# Side-chain swaps in a nanobody directed at a bacterial DUF503 protein

The target is a bacterial DUF503 domain-containing protein: MQISICKINARIYASHSLKEKRRVISSIKDKVSSKYKVSIAEVGFLDSPQLTEIGISIVSNRSKHSESVIDKVLEYIEGNFPSIEVIEIDRETIGGF

The starting nanobody, numbered sequentially like the target, is: EVQLQASGGGFVQPGGSLRLSCAASGYRSKPLYMGWFRQAPGKEREFVSAINWVIGDKTYYADSVKGRFTISRDNSKNTVYLQMNSLRAEDTATYYCAPVSVFTGTPLYEDPNYWGQGTQVTVSS

Computed backbone of the complex, before any changes:
Amino acid sequence: MQISICKINARIYASHSLKEKRRVISSIKDKVSSKYKVSIAEVGFLDSPQLTEIGISIVSNRSKHSESVIDKVLEYIEGNFPSIEVIEIDRETIGGF
Amino acid sequence: EVQLQASGGGFVQPGGSLRLSCAASGYRSKPLYMGWFRQAPGKEREFVSAINWVIGDKTYYADSVKGRFTISRDNSKNTVYLQMNSLRAEDTATYYCAPVSVFTGTPLYEDPNYWGQGTQVTVSS
Repeated sequence: MQISICKINARIYASHSLKEKRRVISSIKDKVSSKYKVSIAEVGFLDSPQLTEIGISIVSNRSKHSESVIDKVLEYIEGNFPSIEVIEIDRETIGGF
Repeated sequence: EVQLQASGGGFVQPGGSLRLSCAASGYRSKPLYMGWFRQAPGKEREFVSAINWVIGDKTYYADSVKGRFTISRDNSKNTVYLQMNSLRAEDTATYYCAPVSVFTGTPLYEDPNYWGQGTQVTVSS
């Protein structure tokens, strides 16, 4: 069993309130979940109107598959949300279960 | 610790070519875009090119270098390259590799230690 984990640090441009940020984050979560079988949540900068940390995880029987899905999710977020700048990515795949 | 090492500069005649290399190490959290900036004496640093070096290979170029410069990467060597063709005197500068904000065209981090040592490119007759 393989588990791929990814944490994304990002900035949301033109967001001036937590309400505006939460609307963007909810849209990202909803659209990603509708296209990919991943767990996704905001995991940091919860009180910041312009910064976010998004956590993503997926379980698979093959690390190549779970890492490929993470890649597709990252490409989807960058390509479909023009107000979000993905700044940094920290990722790891854990095996041996 | 993060280390960026730019190399491959030199002296070249107008119309010539050079290939720059940027070797990177020490990142725990990888910036999404890596790229090149340049600074001539007495001028402000300017954006040259960027590449998504984490996922895919989406690229960006300053208008002044489009069609002449090509950015690329080799993730097995953790390295980004800048192929510079049809060089002109105006390309003379110190070239730096650094993480890039493609939304602003500026270095992602303000700390000069993220910029590496730079490499001199001189284009003259």

All structures and effects on binding described here are computed, not measured.

Trial 1. The starting design is the first reference, and the swap P31F replaces a CDR1 proline that only grazes target I87 and E88. Predicted affinity decreases sharply. F31 lies against target E88, but binder S29 loses its own contact there. The proline may matter more for shaping the loop than for touching the target.

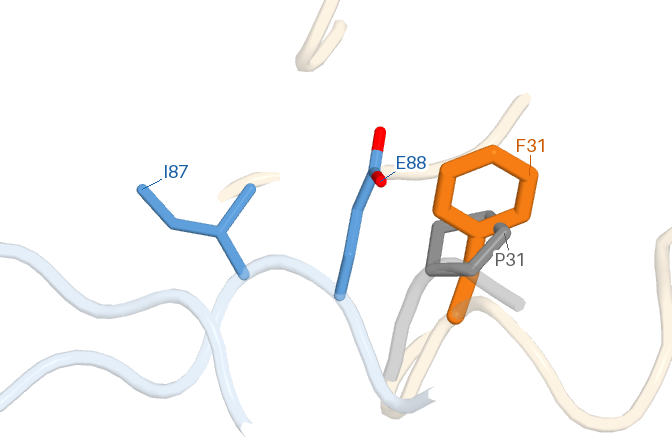
P31F beside target I87 and E88, with the old side chain gray, the new one orange and target residues blue. These views use one predicted model apiece and draw its polar contacts as dashes; the text goes by what most predictions agree on, which may be fewer bonds.

Trial 2. I55V+T104L+L108V alters binder I55, which rests on target L74 and E75, T104, which brushes target Y13, and L108, which contacts target I87. The set is expected to hurt considerably. V55 adds target D71 and L104 reaches target P82, but V108 has no lasting contact and binder Y109 loses its hydrogen bond to target E88. These modest changes do not readily explain so large a drop.

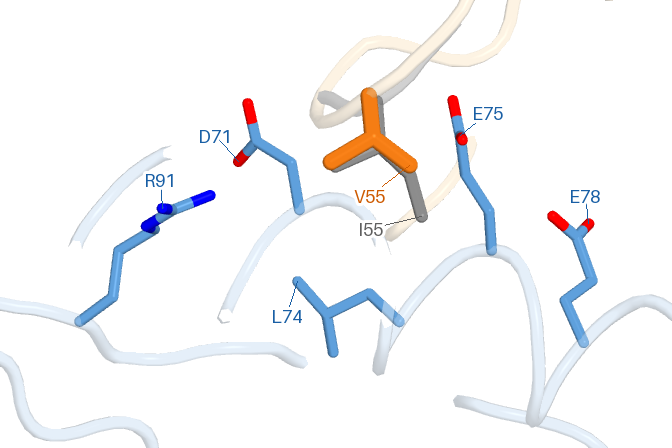
I55V with target D71, L74, E75, E78 and R91.

Trial 3. In L32Y+F103R+L108V, the old L32 touches target V86 and pairs backbones with I87, F103 covers target Y13, P82, I84 and E85, and L108 meets target I87. Predicted affinity increases, and this design becomes the reference. Y32 keeps the pairing, adds target I89 and hydrogen-bonds to target E78. R103 forms a salt bridge with target E85, despite nearing the positive R11, while V108 loses contact. Tyrosine and arginine plausibly suit a surface that mixes hydrophobic and acidic groups, though neither swap is isolated.

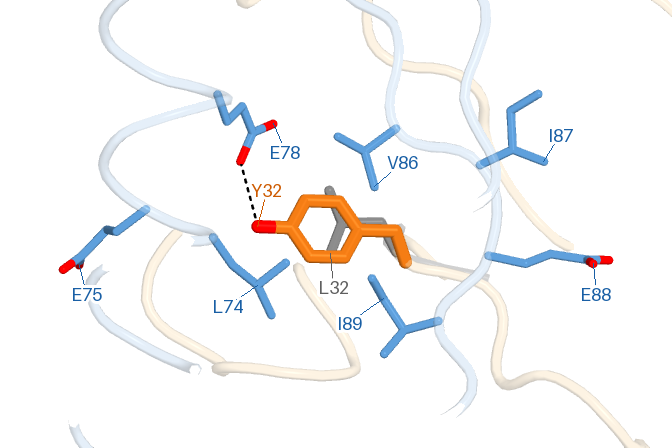
L32Y with target L74, E75, E78 and V86 to I89.

Trial 4. S29D+R103Q+T104Q changes binder S29, which lies on target E88, R103, salt-bridged to target E85, and T104, whose backbone bonds to target Y13. The computed effect is about neutral, so the reference stays. D29 gains a salt bridge with target K7 and a hydrogen bond to N9, but sits near the acidic E88 and D90. Q103 hydrogen-bonds to target E85, and Q104 touches target Y13 and P82. Gains and repulsions may cancel.

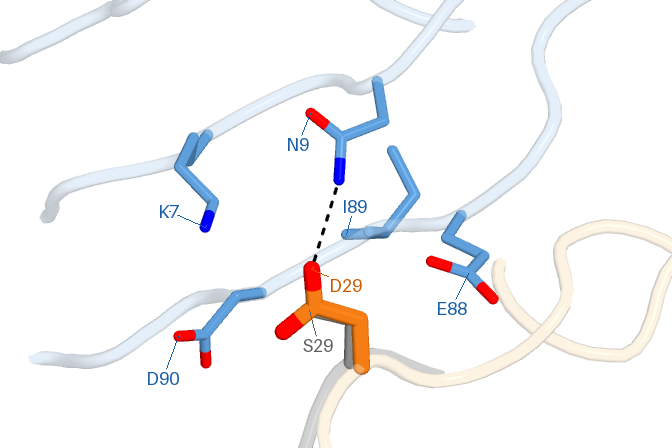
S29D with target K7, N9, E88, I89 and D90.

Trial 5. P31V+Y32L+E110Y replaces the lightly contacting P31, the Y32 bonded to target E78, and binder E110, which pairs with target R11 while lying near E85. The combination is computed to be strongly unfavorable, and no reliable complex emerges. Leucine served at position 32 in the starting design, so losing the proline or the salt bridge may contribute.

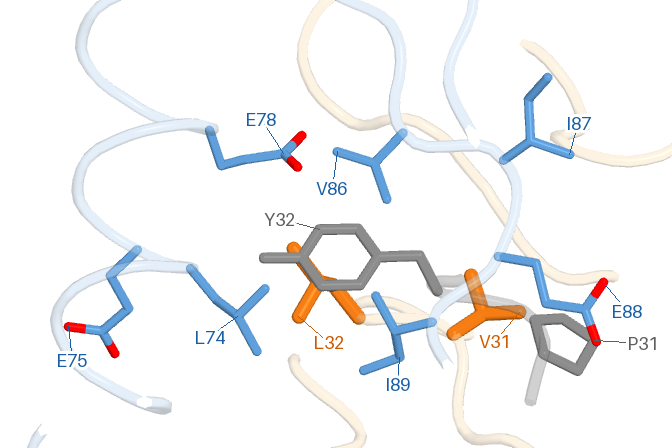
Y32L and P31V with target L74, E75, E78 and V86 to I89.

Trial 6. G105L changes a CDR3 glycine that has no persistent contact with the target. The swap is expected to help and is carried forward. L105 makes no lasting contact either, but binder Y32 now packs against target I87, binder I55 reaches target D71, and the backbone of binder V102 bonds to target E85. Binder R103 loses both its salt bridge and its closeness to target R11. The benefit is probably indirect, perhaps because leucine restricts a flexible loop.

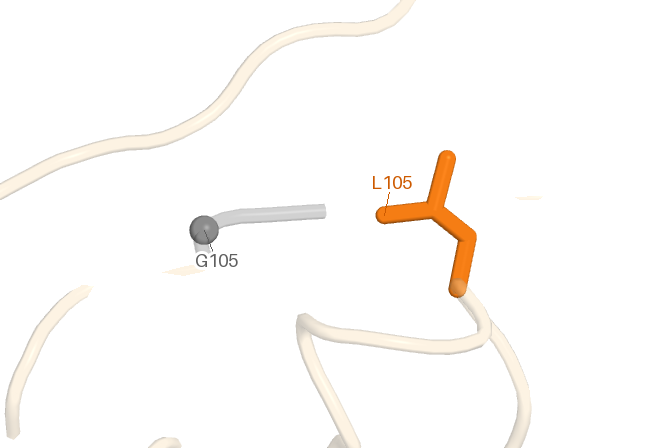
G105L, with the old binder laid onto the new pose and no target residue near enough to draw.

Trial 7. P31V+T104F+Y109N alters binder P31, at the edge of target I87 and E88, T104, on target Y13, and Y109, hydrogen-bonded to target E88. Predicted affinity decreases. V31 and F104 keep similar contacts, but N109 falls out of touch, and binder R103 loses contacts with target P82, I84 and E85. The shorter asparagine or a disturbed loop could be responsible.

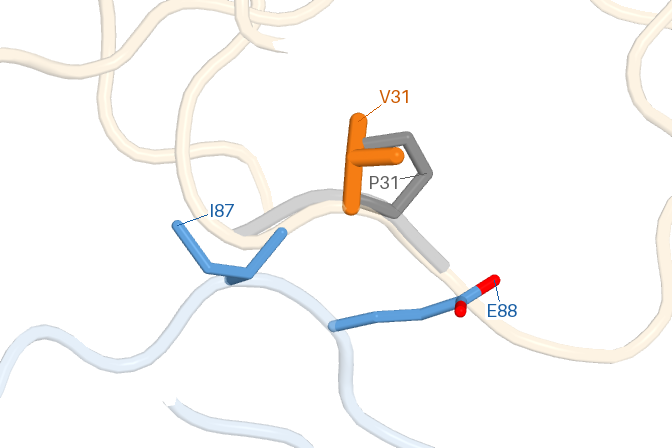
P31V beside target I87 and E88.

Trial 8. Before Y33R+N52V+S101Y, binder Y33 packs against and hydrogen-bonds to target E78, N52 skims the same residue, and S101 bonds to target E85. These swaps are computed to be unfavorable. R33 forms salt bridges with both glutamates, V52 makes no steady contact, and Y101 lies on target R11, E85 and I87. However, binder Y32 loses its bond to target E78 and binder V108 its backbone bond to target R11. The new charge pairs apparently fail to repay the disruption.

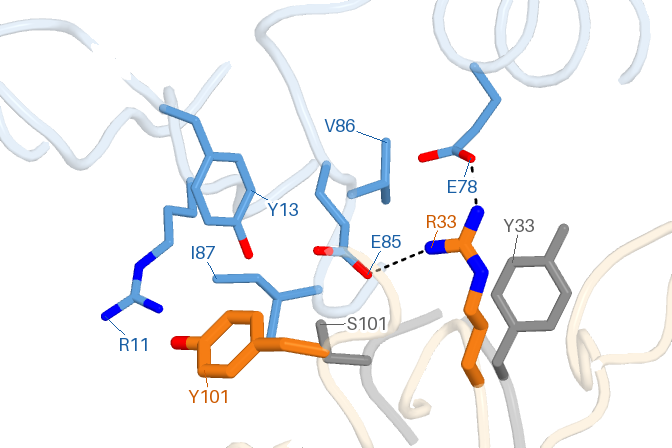
S101Y and Y33R with target R11, Y13, E78, E85, V86 and I87.

Trial 9. Y33N+K58H+R103Y changes Y33, on target E78, the noncontacting K58, and R103, which now lies on target Y13, P82 and E85 and bonds to the backbone of P82 and I84. A large decrease in affinity is predicted. N33 and H58 scarcely reach the target, while Y103 retains much of the arginine's contact but not its backbone bond to target E85. Losing the ring and hydroxyl of Y33 is a plausible cost.

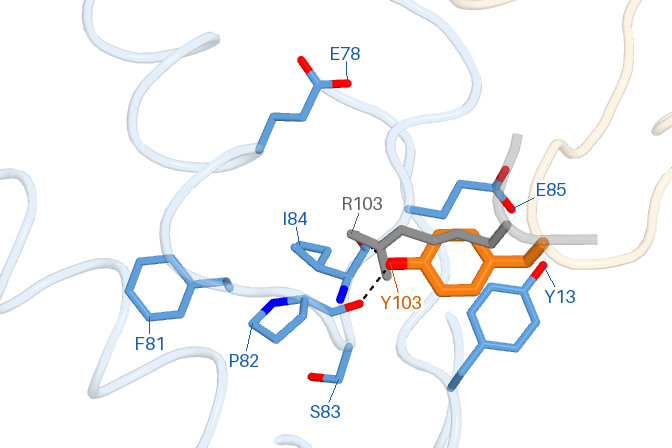
R103Y with target Y13, E78 and F81 to E85.

Trial 10. I55V+V102I+T104L concerns binder I55, on target D71, L74 and E75, V102, backbone-bonded to target E85, and T104, on target Y13. Predicted affinity increases, making this the new reference. Each new residue keeps its predecessor's partners, so the contacts do not explain the gain. I55V and T104L also belonged to the unfavorable trial 2, which suggests that their effect depends on the surrounding sequence.

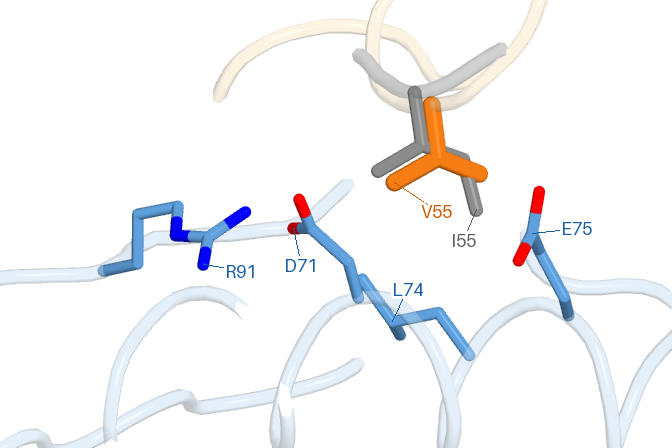
I55V with target D71, L74, E75 and R91.

Trial 11. N52F puts an aromatic ring in place of a CDR2 asparagine that hardly touches target E78. This is expected to hurt greatly. F52 packs against that glutamate, but binder Y32 trades its bond to E78 for one to the backbone of target L74, and binder V55 loses L74. The ring seems to crowd its neighbors out of position.

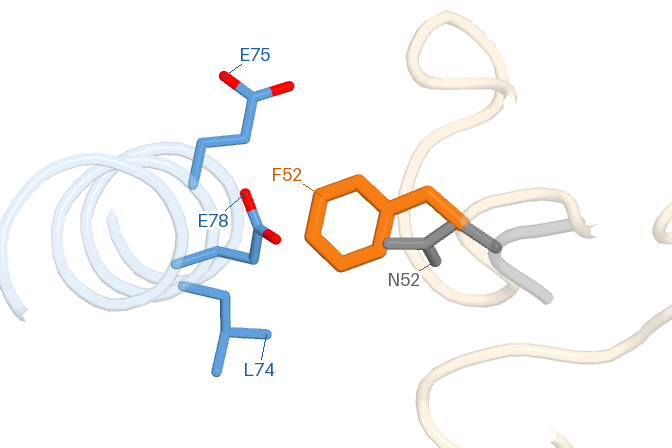
N52F with target L74, E75 and E78.

Trial 12. Y32W+N52P+V55I replaces Y32, which touches target L74, E78, V86 and I87, along with N52 beside target E78 and V55 on the target helix. The result is computed to be unfavorable. W32 keeps the backbone pairing and much of the packing, I55 matches valine's contacts, and P52 makes none. Neither W32 nor binder Y33 bonds to target E78, a loss that probably outweighs a new salt bridge between binder R28 and target D90.

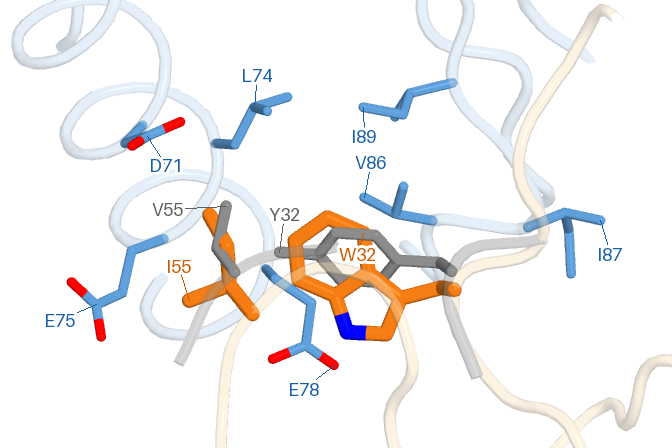
Y32W and V55I with target D71, L74, E75, E78, V86, I87 and I89.

Trial 13. Y32R+V55L+R103K alters the tyrosine bonded to target E78, the valine on target D71, L74 and E75, and the arginine along target P82 to E85. Predicted affinity falls steeply. R32 forms a salt bridge with target E78, but binder Y33 loses that residue, L55 leaves the helix, and K103 lacks the bond to target I84. Charge complementarity seems a poor substitute for close fit here.

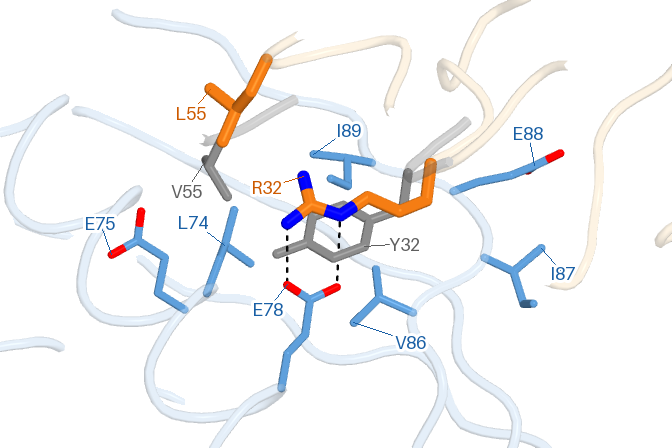
Y32R and V55L with target L74, E75, E78 and V86 to I89.

Trial 14. R28S+S29L+Y32E changes binder R28, barely in contact with target D90, S29, on target E88, and Y32, bonded to target E78. The set is computed to be highly unfavorable and yields no dependable binding arrangement. A glutamate at position 32 would face target E78 and hydrophobic side chains, so repulsion and the burial of charge are likely causes.

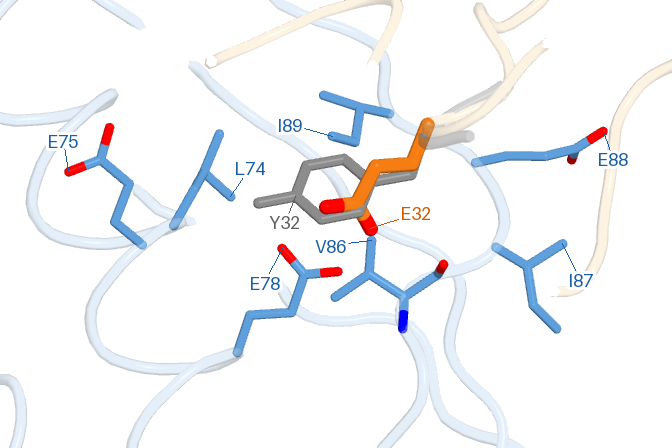
Y32E with target L74, E75, E78 and V86 to I89.

Trial 15. Y32D+S101N+L104I swaps the same tyrosine, together with S101, hydrogen-bonded to target Y13 and E85, and L104, resting on target Y13. Again predicted affinity decreases greatly, and the nanobody cannot be placed with confidence. Aspartate would bring the same charge conflict as glutamate with less packing surface, although the CDR3 swaps may share the blame.

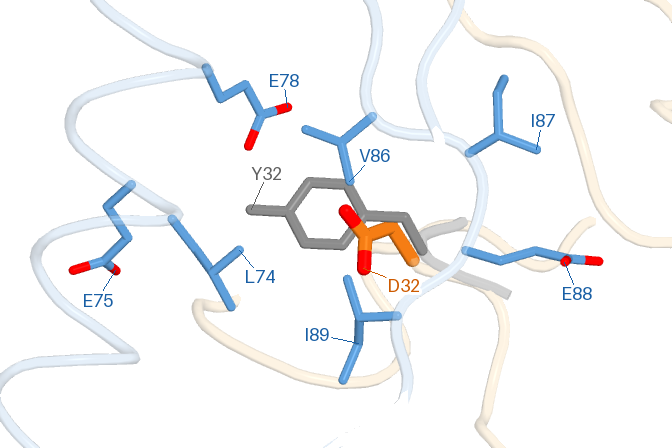
Y32D, laid onto the earlier design's pose, with target L74, E75, E78 and V86 to I89.

Trial 16. In S29W+K30R+V55N, the old S29 touches target E88, K30 pairs backbones with target I89, and V55 sits on target D71, L74 and E75. The swaps are expected to hurt. W29 spreads over target K7 to N9, E53 and E88 to D90, and R30 preserves the pairing. N55 hydrogen-bonds to target E75 but gives up the packing on the helix, which the broad tryptophan contact apparently cannot replace.

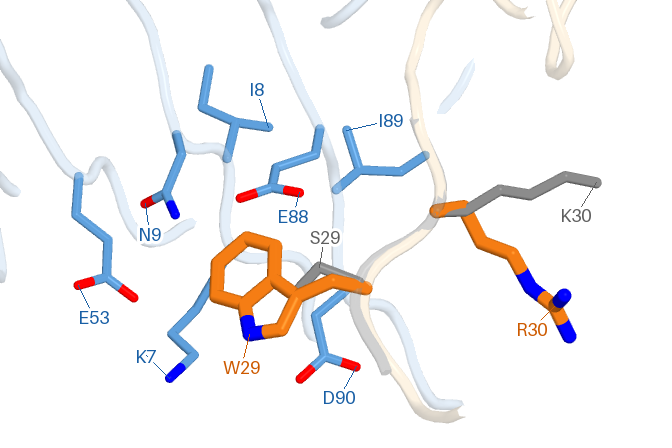
S29W and K30R with target K7, I8, N9, E53 and E88 to D90.

Trial 17. S29F+Y32F+L104D alters binder S29 on target E88, Y32 with its bond to target E78, and L104 on target Y13. Affinity is predicted to decrease. F29 gains a wider contact, and F32 packs as tyrosine does but lacks the hydroxyl for that bond. D104 only brushes target Y13, and binder R103 loses contacts with target P82, I84 and E85. Either the missing hydroxyl or the looser CDR3 could account for the decline.

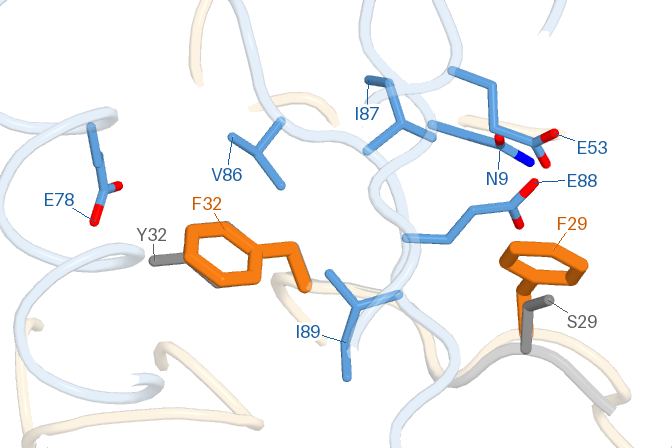
Y32F and S29F with target N9, E53, E78 and V86 to I89.

Trial 18. P31A+Y32N+I102R replaces the proline near target I87 and E88, the tyrosine spanning target helix and strand, and I102, backbone-bonded to target E85. The combination is computed to be very unfavorable, leaving no credible model of the complex. Asparagine is probably too small and polar for position 32, and removing P31 may compound the problem.

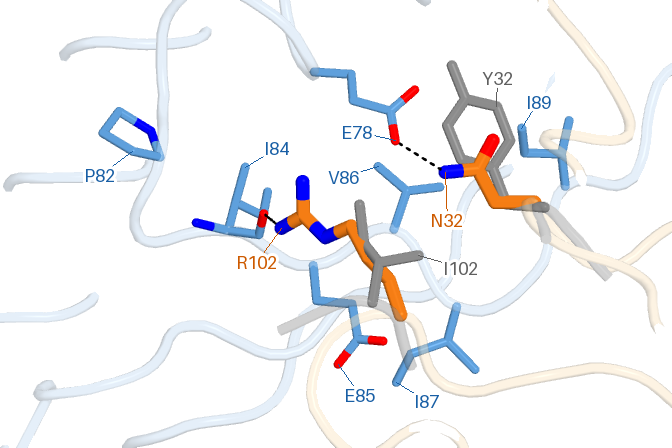
Y32N and I102R with target E78, P82, I84 to I87 and I89.

Trial 19. Y32M+I102V+R103G changes Y32, on target L74, E78, V86 and I87, and I102 and R103, whose backbones bond to target E85. Predicted affinity decreases. The backbone bonds survive, but M32 touches only target V86 and I87, and G103 gives up all the arginine's side-chain contacts. Backbone pairing alone seems insufficient to match the reference.

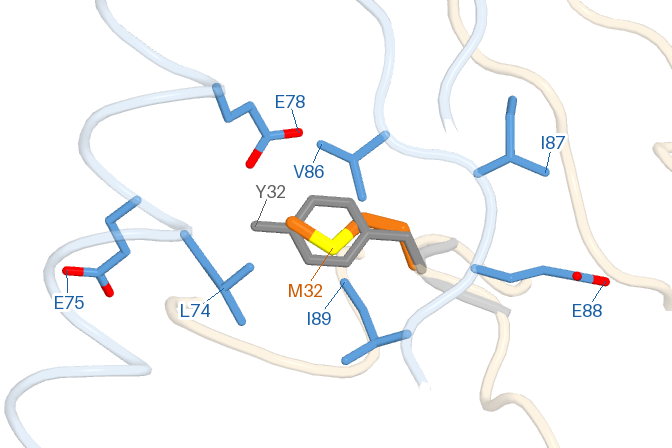
Y32M with target L74, E75, E78 and V86 to I89.

The best design overall is that of trial 10, which carries L32Y+I55V+V102I+F103R+T104L+G105L+L108V. Its modelled interface is confident, and it is predicted to bind far better than the starting nanobody.

Its sequence is: EVQLQASGGGFVQPGGSLRLSCAASGYRSKPYYMGWFRQAPGKEREFVSAINWVVGDKTYYADSVKGRFTISRDNSKNTVYLQMNSLRAEDTATYYCAPVSIRLLTPVYEDPNYWGQGTQVTVSS

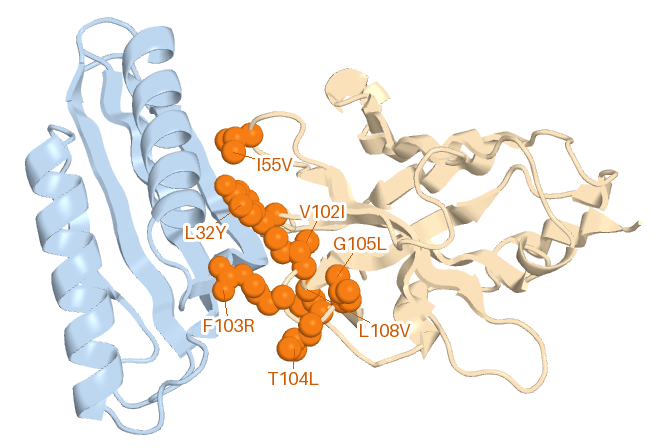
The final complex, with the target pale blue, the binder pale orange and side chains that differ from the start as orange spheres.

The predictions favor a binder that follows the target strand from E85 to I89, making backbone hydrogen bonds through binder positions 30, 32, 102 and 103. At position 32 they favor tyrosine, whose ring covers target L74, V86 and I87 while its hydroxyl reaches E78. Binder Y33 also holds that glutamate, and a compact branched residue, valine or isoleucine, suits position 55 against the helix.

In CDR3, the favored pattern is a small hydrogen-bonding serine at 101, a long polar side chain such as arginine at 103, leucine at 104 against target Y13, and tyrosine at 109 toward target E88. Leucine at 105 is expected to help without touching the target.

The predictions argue against replacing binder P31, placing a bulky ring at 52, or putting acidic or small polar residues at 32, although the last point rests on combined swaps. Large aromatics at 29 and new salt bridges from 32 or 33 add contacts, but bring no predicted gain in designs that lose packing or hydrogen bonds elsewhere.